Changing a nanobody against a PspA-associated domain

An aspartate on one of the target's helices stood out in this site: a charged side chain flanked by leucines, holding a loop of the binder by its backbone. The target was a PspA-associated domain-containing protein from Bacillota, possibly just one domain of it, and the binder was a nanobody.

The target sequence: MIIRVLTEGQYRLDGNALAELDAMDDSLLDAVGAGDEQQFAERLRQVVELVQTRGKRIPDDELVESDLVIPAPDTTLEEARELFAGYPRNLR

The starting nanobody: QWQLVESGGGLVQAGGSLRLSCTASGFISRLKRMGWYRQTAGNEREWVAAISSGGNTFYADSVKGRFTISRDNAKNTVYLQMNSLKPEDTAVYYCAARKFGLIISPSGEGYWGQGTPVTVSS

Predicted structure:
């Protein structure tokens, strides 16, 4: 699976690390619901670290479509709330 | 993969209530974000409410205090309880779901129902 971390690059991630990523997405949502900016920032940093350490970096000169996109590491809690409330693309 | 079916729309007088339902073909506990959108003719779909898999709820300012989103995992159903309805609430209401919460899929993770029309008469 091809994962882009905004501002950081693209990574190839295997199935086991994807299960961990899925659980960490739940953790991010909990932090947004609690309104805890410090907790959100720490959990986002952990998500980015998981992808960067467990993933294999794809060279920037390879043209590969991303399957998933993770917010930039410096995304604020308020920006995250806007992403959560954002309009899903209609891809039926 | 996921099919969403809305129900509960109809005609109601201003000040009245309706309860919309959205039933999914799979376990809704695996959908990290479910929500409701509405659309009037000639306009883009407007976000109304959302609920996370963890049970956190979010509302647009225009519906806060009047609408309540909830979920029932046993029935694979998400509800929108709409109280104190106004003519401005007239729209086609759509259920939507995403597999991920803050992680985005550019190729398409948006699942939509067919819509249920709601008309609020003055």
């Amino acid at each position: 699976m091809i994962i882009r971390v905004l501002t950081e690059g693209q990574y190839r991630l295997d199935g086991n690390a994807l299960a961990e990523l899925d659980a960490m997405d739940d953790s991010l949502l909990d932090a947004v619901g609690a309104g805890d900016e410090q907790q959100f920032a720490e959990r986002l940093r952990q998500v980015v670290e998981l992808v960067q350490t467990r993933g294999k970096r794809i060279p920037d000169d390879e043209l590969v479509e991303s399957d998933l996109v993770i917010p930039a590491p410096d995304t604020t809690l308020e920006e995250a709330r806007e992403l959560f409330a954002g309009y899903p693309r209609n891809l039926r | 993969q996921w099919q969403l079916v809305e129900s509960g729309g109809g005609l109601v007088q201003a000040g009245g209530s309706l309860r919309l339902s959205c039933t999914a073909s799979g376990f809704i506990s695996r959908l990290k974000r479910m929500g409701w959108y509405r659309q009037t003719a000639g306009n883009e779909r407007e976000w109304v409410a959302a609920i996370s898999s963890g049970g956190n709820t979010f509302y647009a300012d225009s519906v806060k205090g009047r609408f309540t989103i909830s979920r029932d995992n046993a029935k694979n159903t998400v509800y929108l309880q709409m109280n104190s309805l106004k003519p401005e609430d007239t729209a086609v209401y759509y259920c939507a779901a995403r597999k991920f919460g803050l992680i985005i899929s550019p190729s398409g993770e948006g699942y939509w129902g067919q819509g249920t029309p709601v008309t609020v008469s003055s």

Every structure and binding outcome here was a prediction drawn from a modelled interface, not a measurement. Residues were numbered sequentially along each chain, without an antibody numbering scheme.

That aspartate was Asp25, and it hydrogen-bonded to Gly101 and Leu102 in CDR3, the nanobody's third binding loop. CDR1 reached the target's acidic Asp22 and Asp26, CDR2 lay against target Leu29, Val32, Gly33 and Phe84, and the framework met target Ala85, Tyr87 and Pro88. Each mutant was made from the running best, initially this starting design, and compared with it.

The first mutant changed Ser52 to Gly in CDR2 and Ser105 to Asn in CDR3. Ser52 had rested on target Leu29, while Ser105 only grazed target Asp67 and Leu68. Introducing the pair was predicted to lower binding. No reliable bound structure emerged. Glycine may have cost a contact and loosened the loop, but either change could have been responsible.

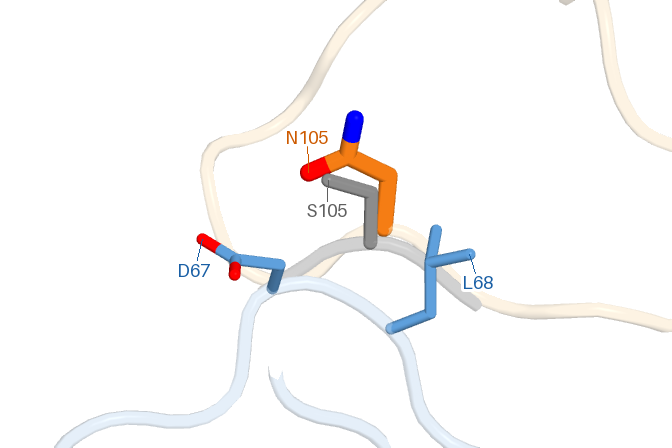
Ser105 to Asn near target Asp67 and Leu68, with the old side chain in gray, the new one in orange and the target's residues in blue. Here and below, any dashes link polar atoms that lie close in one sampled model; the text goes by what most predictions agree on, which may be fewer bonds.

Next came Phe58 to Met in CDR2 with Leu102 to Arg in CDR3. Phe58 had covered target Val32, Gly33 and Phe84, and Leu102 had nestled among target Leu28, Leu29, Ala80 and Phe84. Relative to the running best, the changes weakened the predicted association. The mutant could not be placed with confidence. Burying a charge among hydrophobic residues seemed a likely cost, though the methionine's share was unknown.

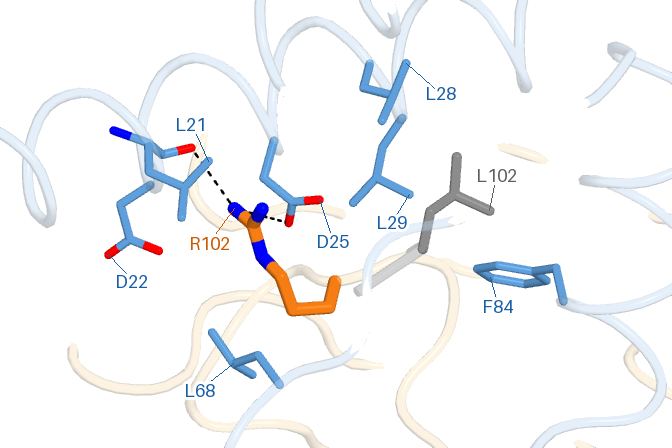
Leu102 to Arg, with target Asp25, Leu28, Leu29 and Phe84 among the residues drawn.

Ile103 to Arg and Ser105 to Glu both fell in CDR3. Ile103 had lain against target Leu21, Asp25 and Leu68, and Ser105 had brushed target Asp67 and Leu68. The computed binding call was a loss. With no dependable pose, the cause stayed open. Losing isoleucine's fit against the leucines could have hurt, as could putting a glutamate near Asp67.

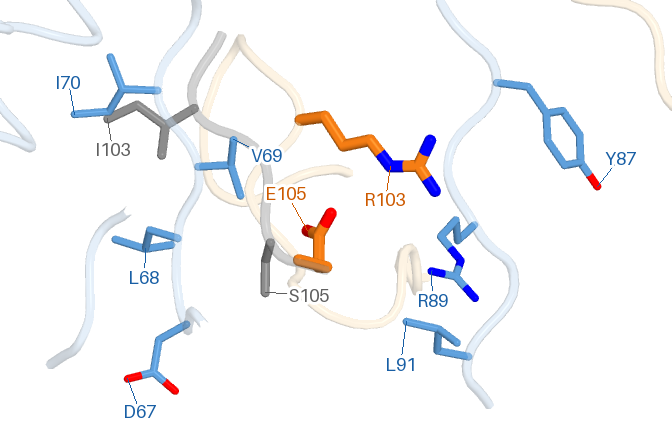
Ile103 to Arg and Ser105 to Glu, laid onto the earlier design's pose, with target Asp67, Leu68, Val69 and Ile70.

Phe58 to Trp came alone, enlarging the CDR2 ring that sat on target Val32, Gly33 and Phe84. In the prediction, this mutant looked like a worse binder than the running best. Its position on the target was uncertain, but the double ring was perhaps too bulky so close to the helix.

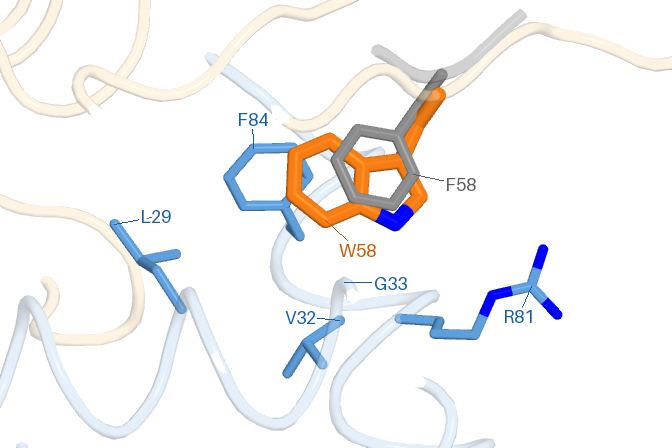
Phe58 to Trp, with target Leu29, Val32, Gly33, Arg81 and Phe84.

Gly101 to Leu added a side chain where the CDR3 backbone hydrogen-bonded to target Asp25. The modelled binding outlook was likely negative. There was no trustworthy complex to inspect. Glycine takes little room and allows unusual backbone angles, and the loop may have needed either property to approach the aspartate.

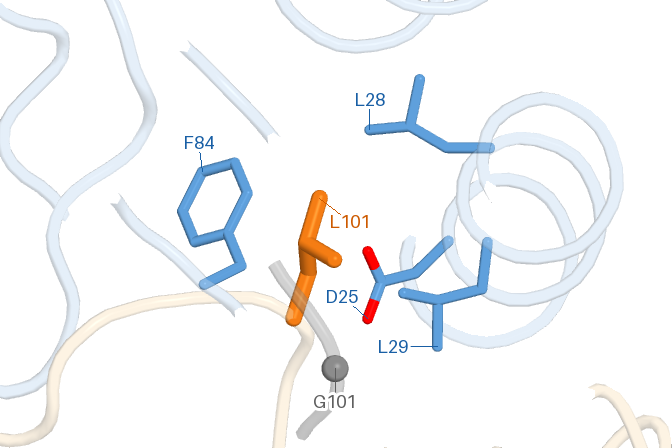
Gly101 to Leu, with target Asp25, Leu28, Leu29 and Phe84.

Leu102 to Tyr replaced the CDR3 side chain in the pocket formed by target Leu28, Leu29, Ala80 and Phe84. With this change applied, binding was expected to be reduced. Again no convincing pose was found. The pocket probably suited a compact aliphatic group better than a long ring with a polar tip.

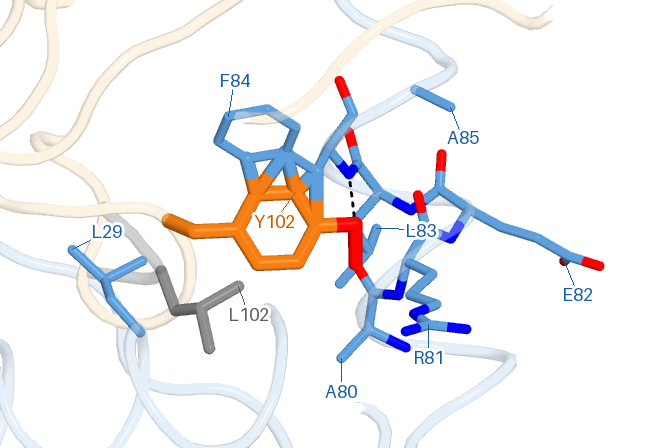
Leu102 to Tyr, with target Leu29 and the stretch from Ala80 to Ala85.

Ile104 to Val shortened a CDR3 residue whose backbone paired with that of target Val69. Introducing it was predicted to leave binding about the same. The backbone hydrogen bond survived, and binder Ile103 picked up target Ile70. A main-chain contact presumably cared little about so small a trim. The starting design remained the running best.

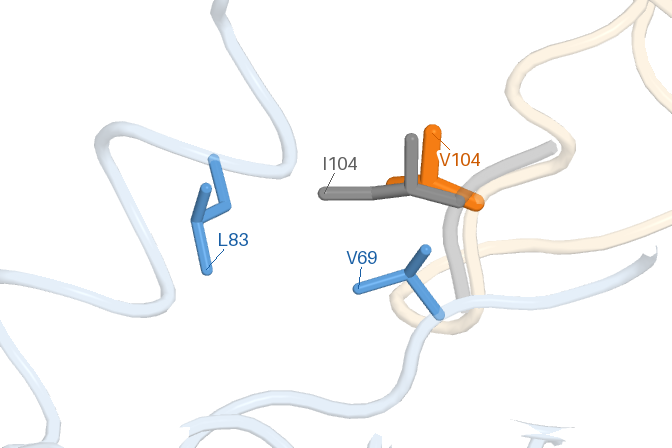
Ile104 to Val, with target Val69 and Leu83.

Leu102 to Ile moved the branch point of the side chain lying among target Leu28, Leu29, Ala80 and Phe84. Relative to the running best, it strengthened the predicted association, and it was carried forward. Ile102 kept the backbone bond to target Asp25 and most of the pocket contacts, exchanging Phe84 for Pro71. Elsewhere in the loop, Arg98 bonded to the backbone of target Leu83, Phe100 met target Asp25, and Ile103 met target Ile70. The same hydrophobic bulk, differently shaped, apparently seated CDR3 better.

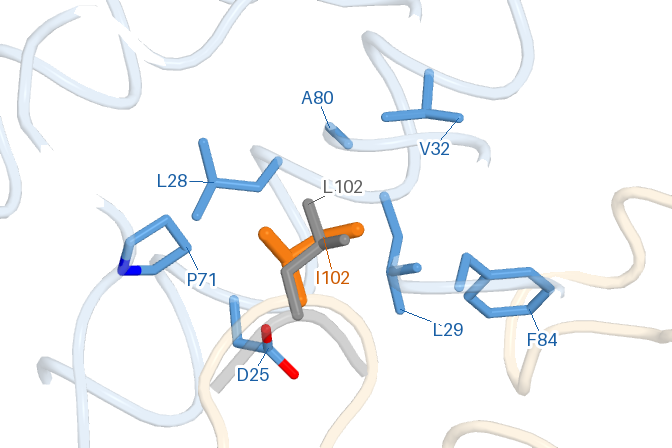
Leu102 to Ile, with target Asp25, Leu28, Leu29, Pro71, Ala80 and Phe84.

Ser107 to Pro altered a CDR3 position that had no lasting contact with the target. The computed call for binding was a loss. Proline merely skimmed target Ser66, so the contacts did not explain the result. Its ring may have restricted the loop's shape unfavorably.

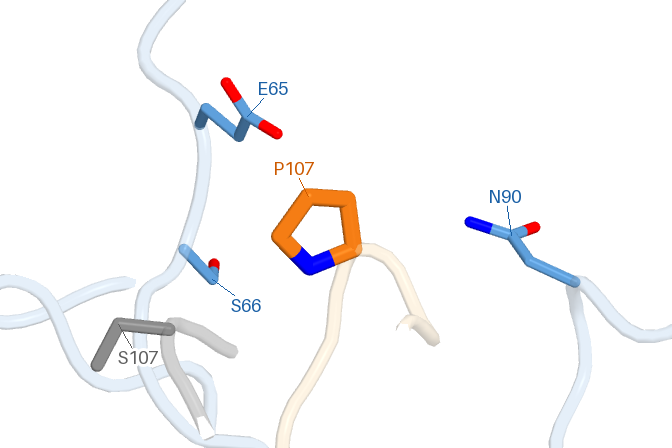
Ser107 to Pro, with the old binder laid onto the new pose beside target Glu65, Ser66 and Asn90.

Phe100 to Trp enlarged the CDR3 ring that touched target Asp25 and Leu68. As modelled, this mutant looked like a better binder than the running best, and took its place. Tryptophan kept both contacts and extended to target Leu18, Leu21 and Asp22. Its broader face probably covered hydrophobic surface that phenylalanine had left exposed.

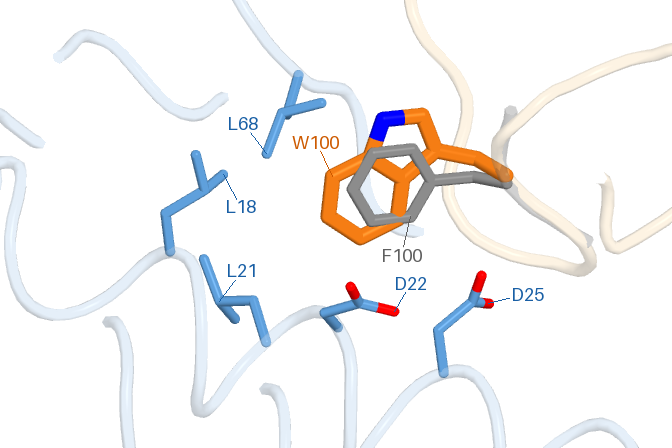
Phe100 to Trp, with target Leu18, Leu21, Asp22, Asp25 and Leu68.

Lys32 to Asn in CDR1 came with Asn56 to Tyr in CDR2. Lys32 had formed salt bridges with target Asp22, Asp25 and Asp26, bonded to Asp22's backbone and touched Leu29, while Asn56 had touched target Gly33. The predicted binding outlook was likely positive, and both changes were kept. Asn32 hydrogen-bonded to target Asp26, and Tyr56 spread over target Asp30, Gly33 and Ala34. Binder Arg33 left target Phe84 to pair with Asp22 and Asp25. Plausibly the ring suited the flat glycine and alanine surface while arginine took over lysine's role, but neither change could be credited alone.

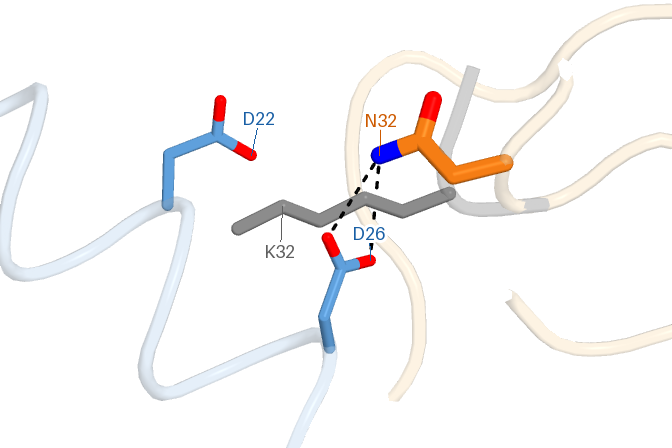
Lys32 to Asn, with the old binder laid onto the new pose beside target Asp22 and Asp26.

The following mutant combined Arg33 to Lys in CDR1 with Gly54 to Tyr in CDR2. Arg33 had been pairing with target Asp22, Asp25 and Asp26, and Gly54's backbone had bonded to target Asp30. With these applied, binding was expected to be greatly reduced. Lys33 lay on target Phe84, away from the acids, although binder Lys99 picked up Asp22. Tyr54 touched target Asp26 and Asp30, but the hydrogen bonds from binder positions 52, 53 and 54 to Asp30 disappeared. Either disruption could have accounted for the drop.

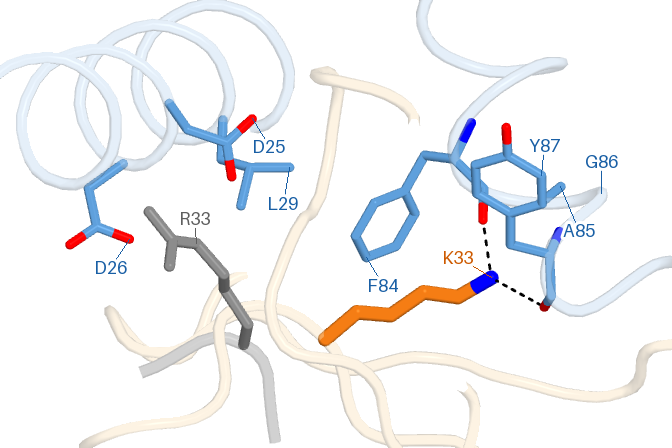
Arg33 to Lys, with target Asp25, Asp26, Leu29 and Phe84 through Tyr87.

Tyr56 to Arg replaced the CDR2 ring lying over target Asp30, Gly33 and Ala34. Introducing it was predicted to lower binding sharply. Arginine touched the same residues and even made a salt bridge to Asp30. However, binder Ser52 and Ser53 lost their bonds to that aspartate, and target Asp26 exchanged binder Asn32 for Ser53. A flexible, charged chain was apparently a poor substitute for a flat ring, even beside an acid.

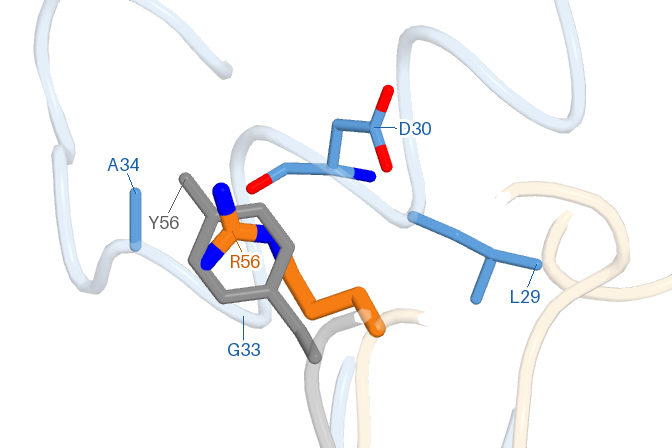
Tyr56 to Arg, with target Leu29, Asp30, Gly33 and Ala34.

Gly110 to Ala added a methyl group late in CDR3, where glycine had made no consistent target contact. Relative to the running best, it strengthened the computed association and was retained. Ala110 only brushed target Tyr87. Binder Trp100 regained target Leu18, a contact lost when positions 32 and 56 changed, while binder Ile103 let go of target Ile70. These small shifts offered no clear explanation, though alanine may have steadied the loop.

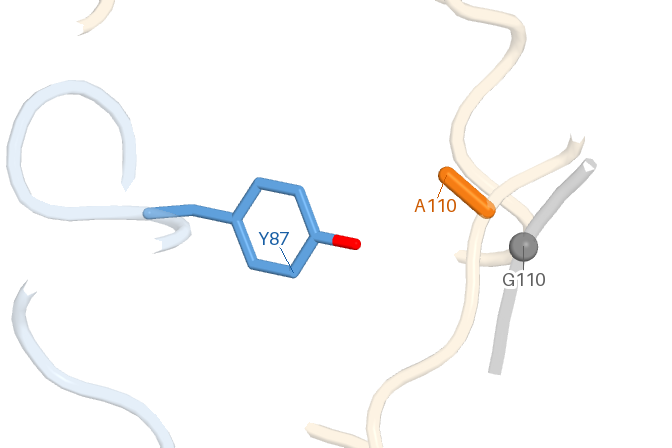
Gly110 to Ala, with target Tyr87.

Arg33 to Asn in CDR1 was paired with Trp100 to Tyr in CDR3. Arg33 had formed salt bridges with target Asp22 and Asp26, and Trp100 had covered target Leu18, Leu21, Asp22, Asp25 and Leu68. The predicted binding call was a large loss. Asn33 settled on target Phe84, and binder Arg30 also lost its salt bridge to Asp26. Tyr100 hydrogen-bonded to target Asp22 but no longer reached Leu18 or Leu21. Reduced charge pairing and reduced hydrophobic cover could both have contributed.

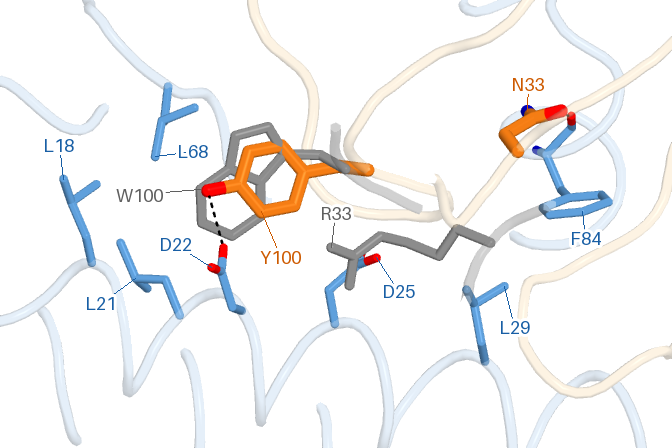
Trp100 to Tyr and Arg33 to Asn, with target Leu18, Leu21, Asp22, Asp25, Leu68 and Phe84.

Tyr56 to Arg then came up in the design carrying Ala110, where the tyrosine still rested on target Asp30, Gly33 and Ala34. In the model, it looked like a far worse binder than the running best. Arginine kept those neighbors, this time without a salt bridge. Binder Arg30 and Asn32 lost their links to target Asp26, though Ser53 gained one, and binder Trp47 left target Phe84. The repeat suggested that the ring helped position the surrounding interface.

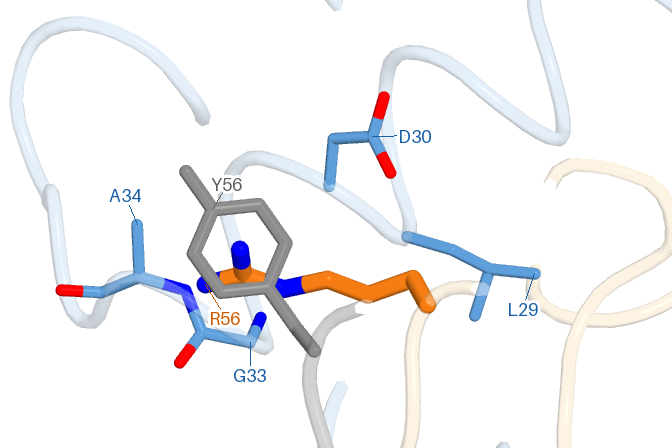
Tyr56 to Arg, shown with target Leu29, Asp30, Gly33 and Ala34.

Tyr56 to Lys and Trp100 to Gln replaced rings in CDR2 and CDR3. The tyrosine had covered target Asp30, Gly33 and Ala34, and the tryptophan target Leu18, Leu21, Asp22, Asp25 and Leu68. The computed outlook for binding was strongly negative. No credible bound arrangement was obtained. Flexible polar chains probably could not replace the broad aromatic surfaces, although their separate effects were unknown.

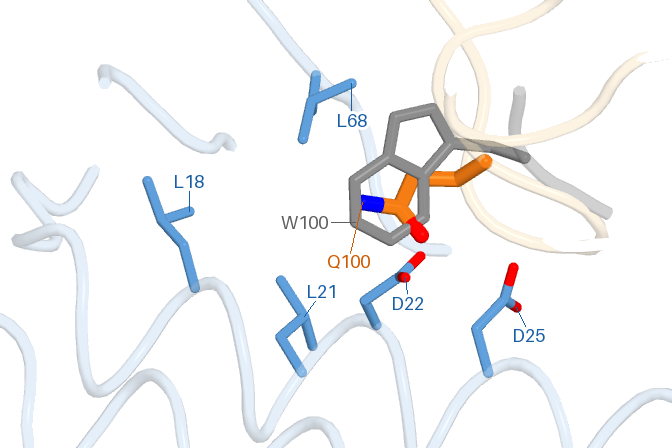
Trp100 to Gln, with target Leu18, Leu21, Asp22, Asp25 and Leu68.

The best design overall therefore carried Lys32 to Asn, Asn56 to Tyr, Phe100 to Trp, Leu102 to Ile and Gly110 to Ala. It was predicted to bind far better than the start, and its interface was modelled with confidence.

Its sequence: QWQLVESGGGLVQAGGSLRLSCTASGFISRLNRMGWYRQTAGNEREWVAAISSGGYTFYADSVKGRFTISRDNAKNTVYLQMNSLKPEDTAVYYCAARKWGIIISPSGEAYWGQGTPVTVSS

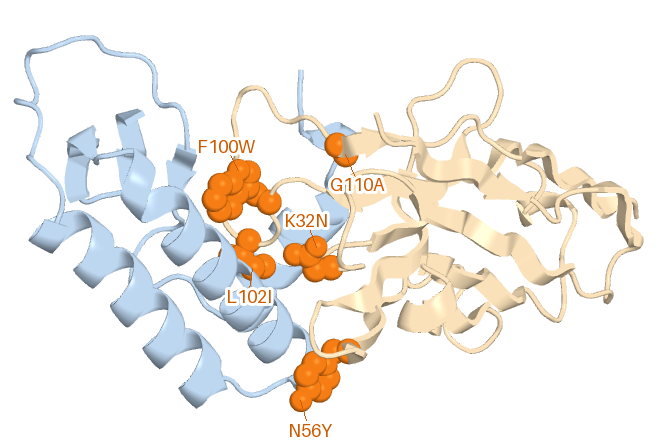
The whole final complex, with the target in pale blue, the binder in pale orange and the side chains that differ from the start as orange spheres.

So what did this target want from a binder? In CDR3, the predictions favored tryptophan at 100 across target Leu18, Leu21 and Leu68, and a compact isoleucine at 102 among target Leu28, Leu29, Val32 and Ala80. They favored keeping glycine at 101, whose backbone joined those of Ile102 and Ile103 in holding target Asp25. Binder position 104 paired with target Val69 through its backbone and accepted isoleucine or valine, and alanine was preferred to glycine at 110.

In CDR2, the predictions favored flat rings over the helix near target Gly33, with tyrosine at 56 and phenylalanine at 58. The best design met target Asp30 with the small Ser52 and Gly54, and target Asp22 and Asp26 with CDR1's Arg30 and Arg33, helped at Asp26 by Asn32, though none of these positions was tested alone. Its framework aromatics Tyr37, Trp47 and Trp112 covered target Phe84, Ala85, Tyr87 and Pro88.

The predictions argued against extra bulk at binder positions 58, 101 and 102, proline at 107 and arginine at 56. Less directly, the paired changes argued against charges at 102 and 103 and against replacing Arg33 or Trp100. Acidic as the site was, no mutant that traded a packing side chain for a positive charge improved predicted binding.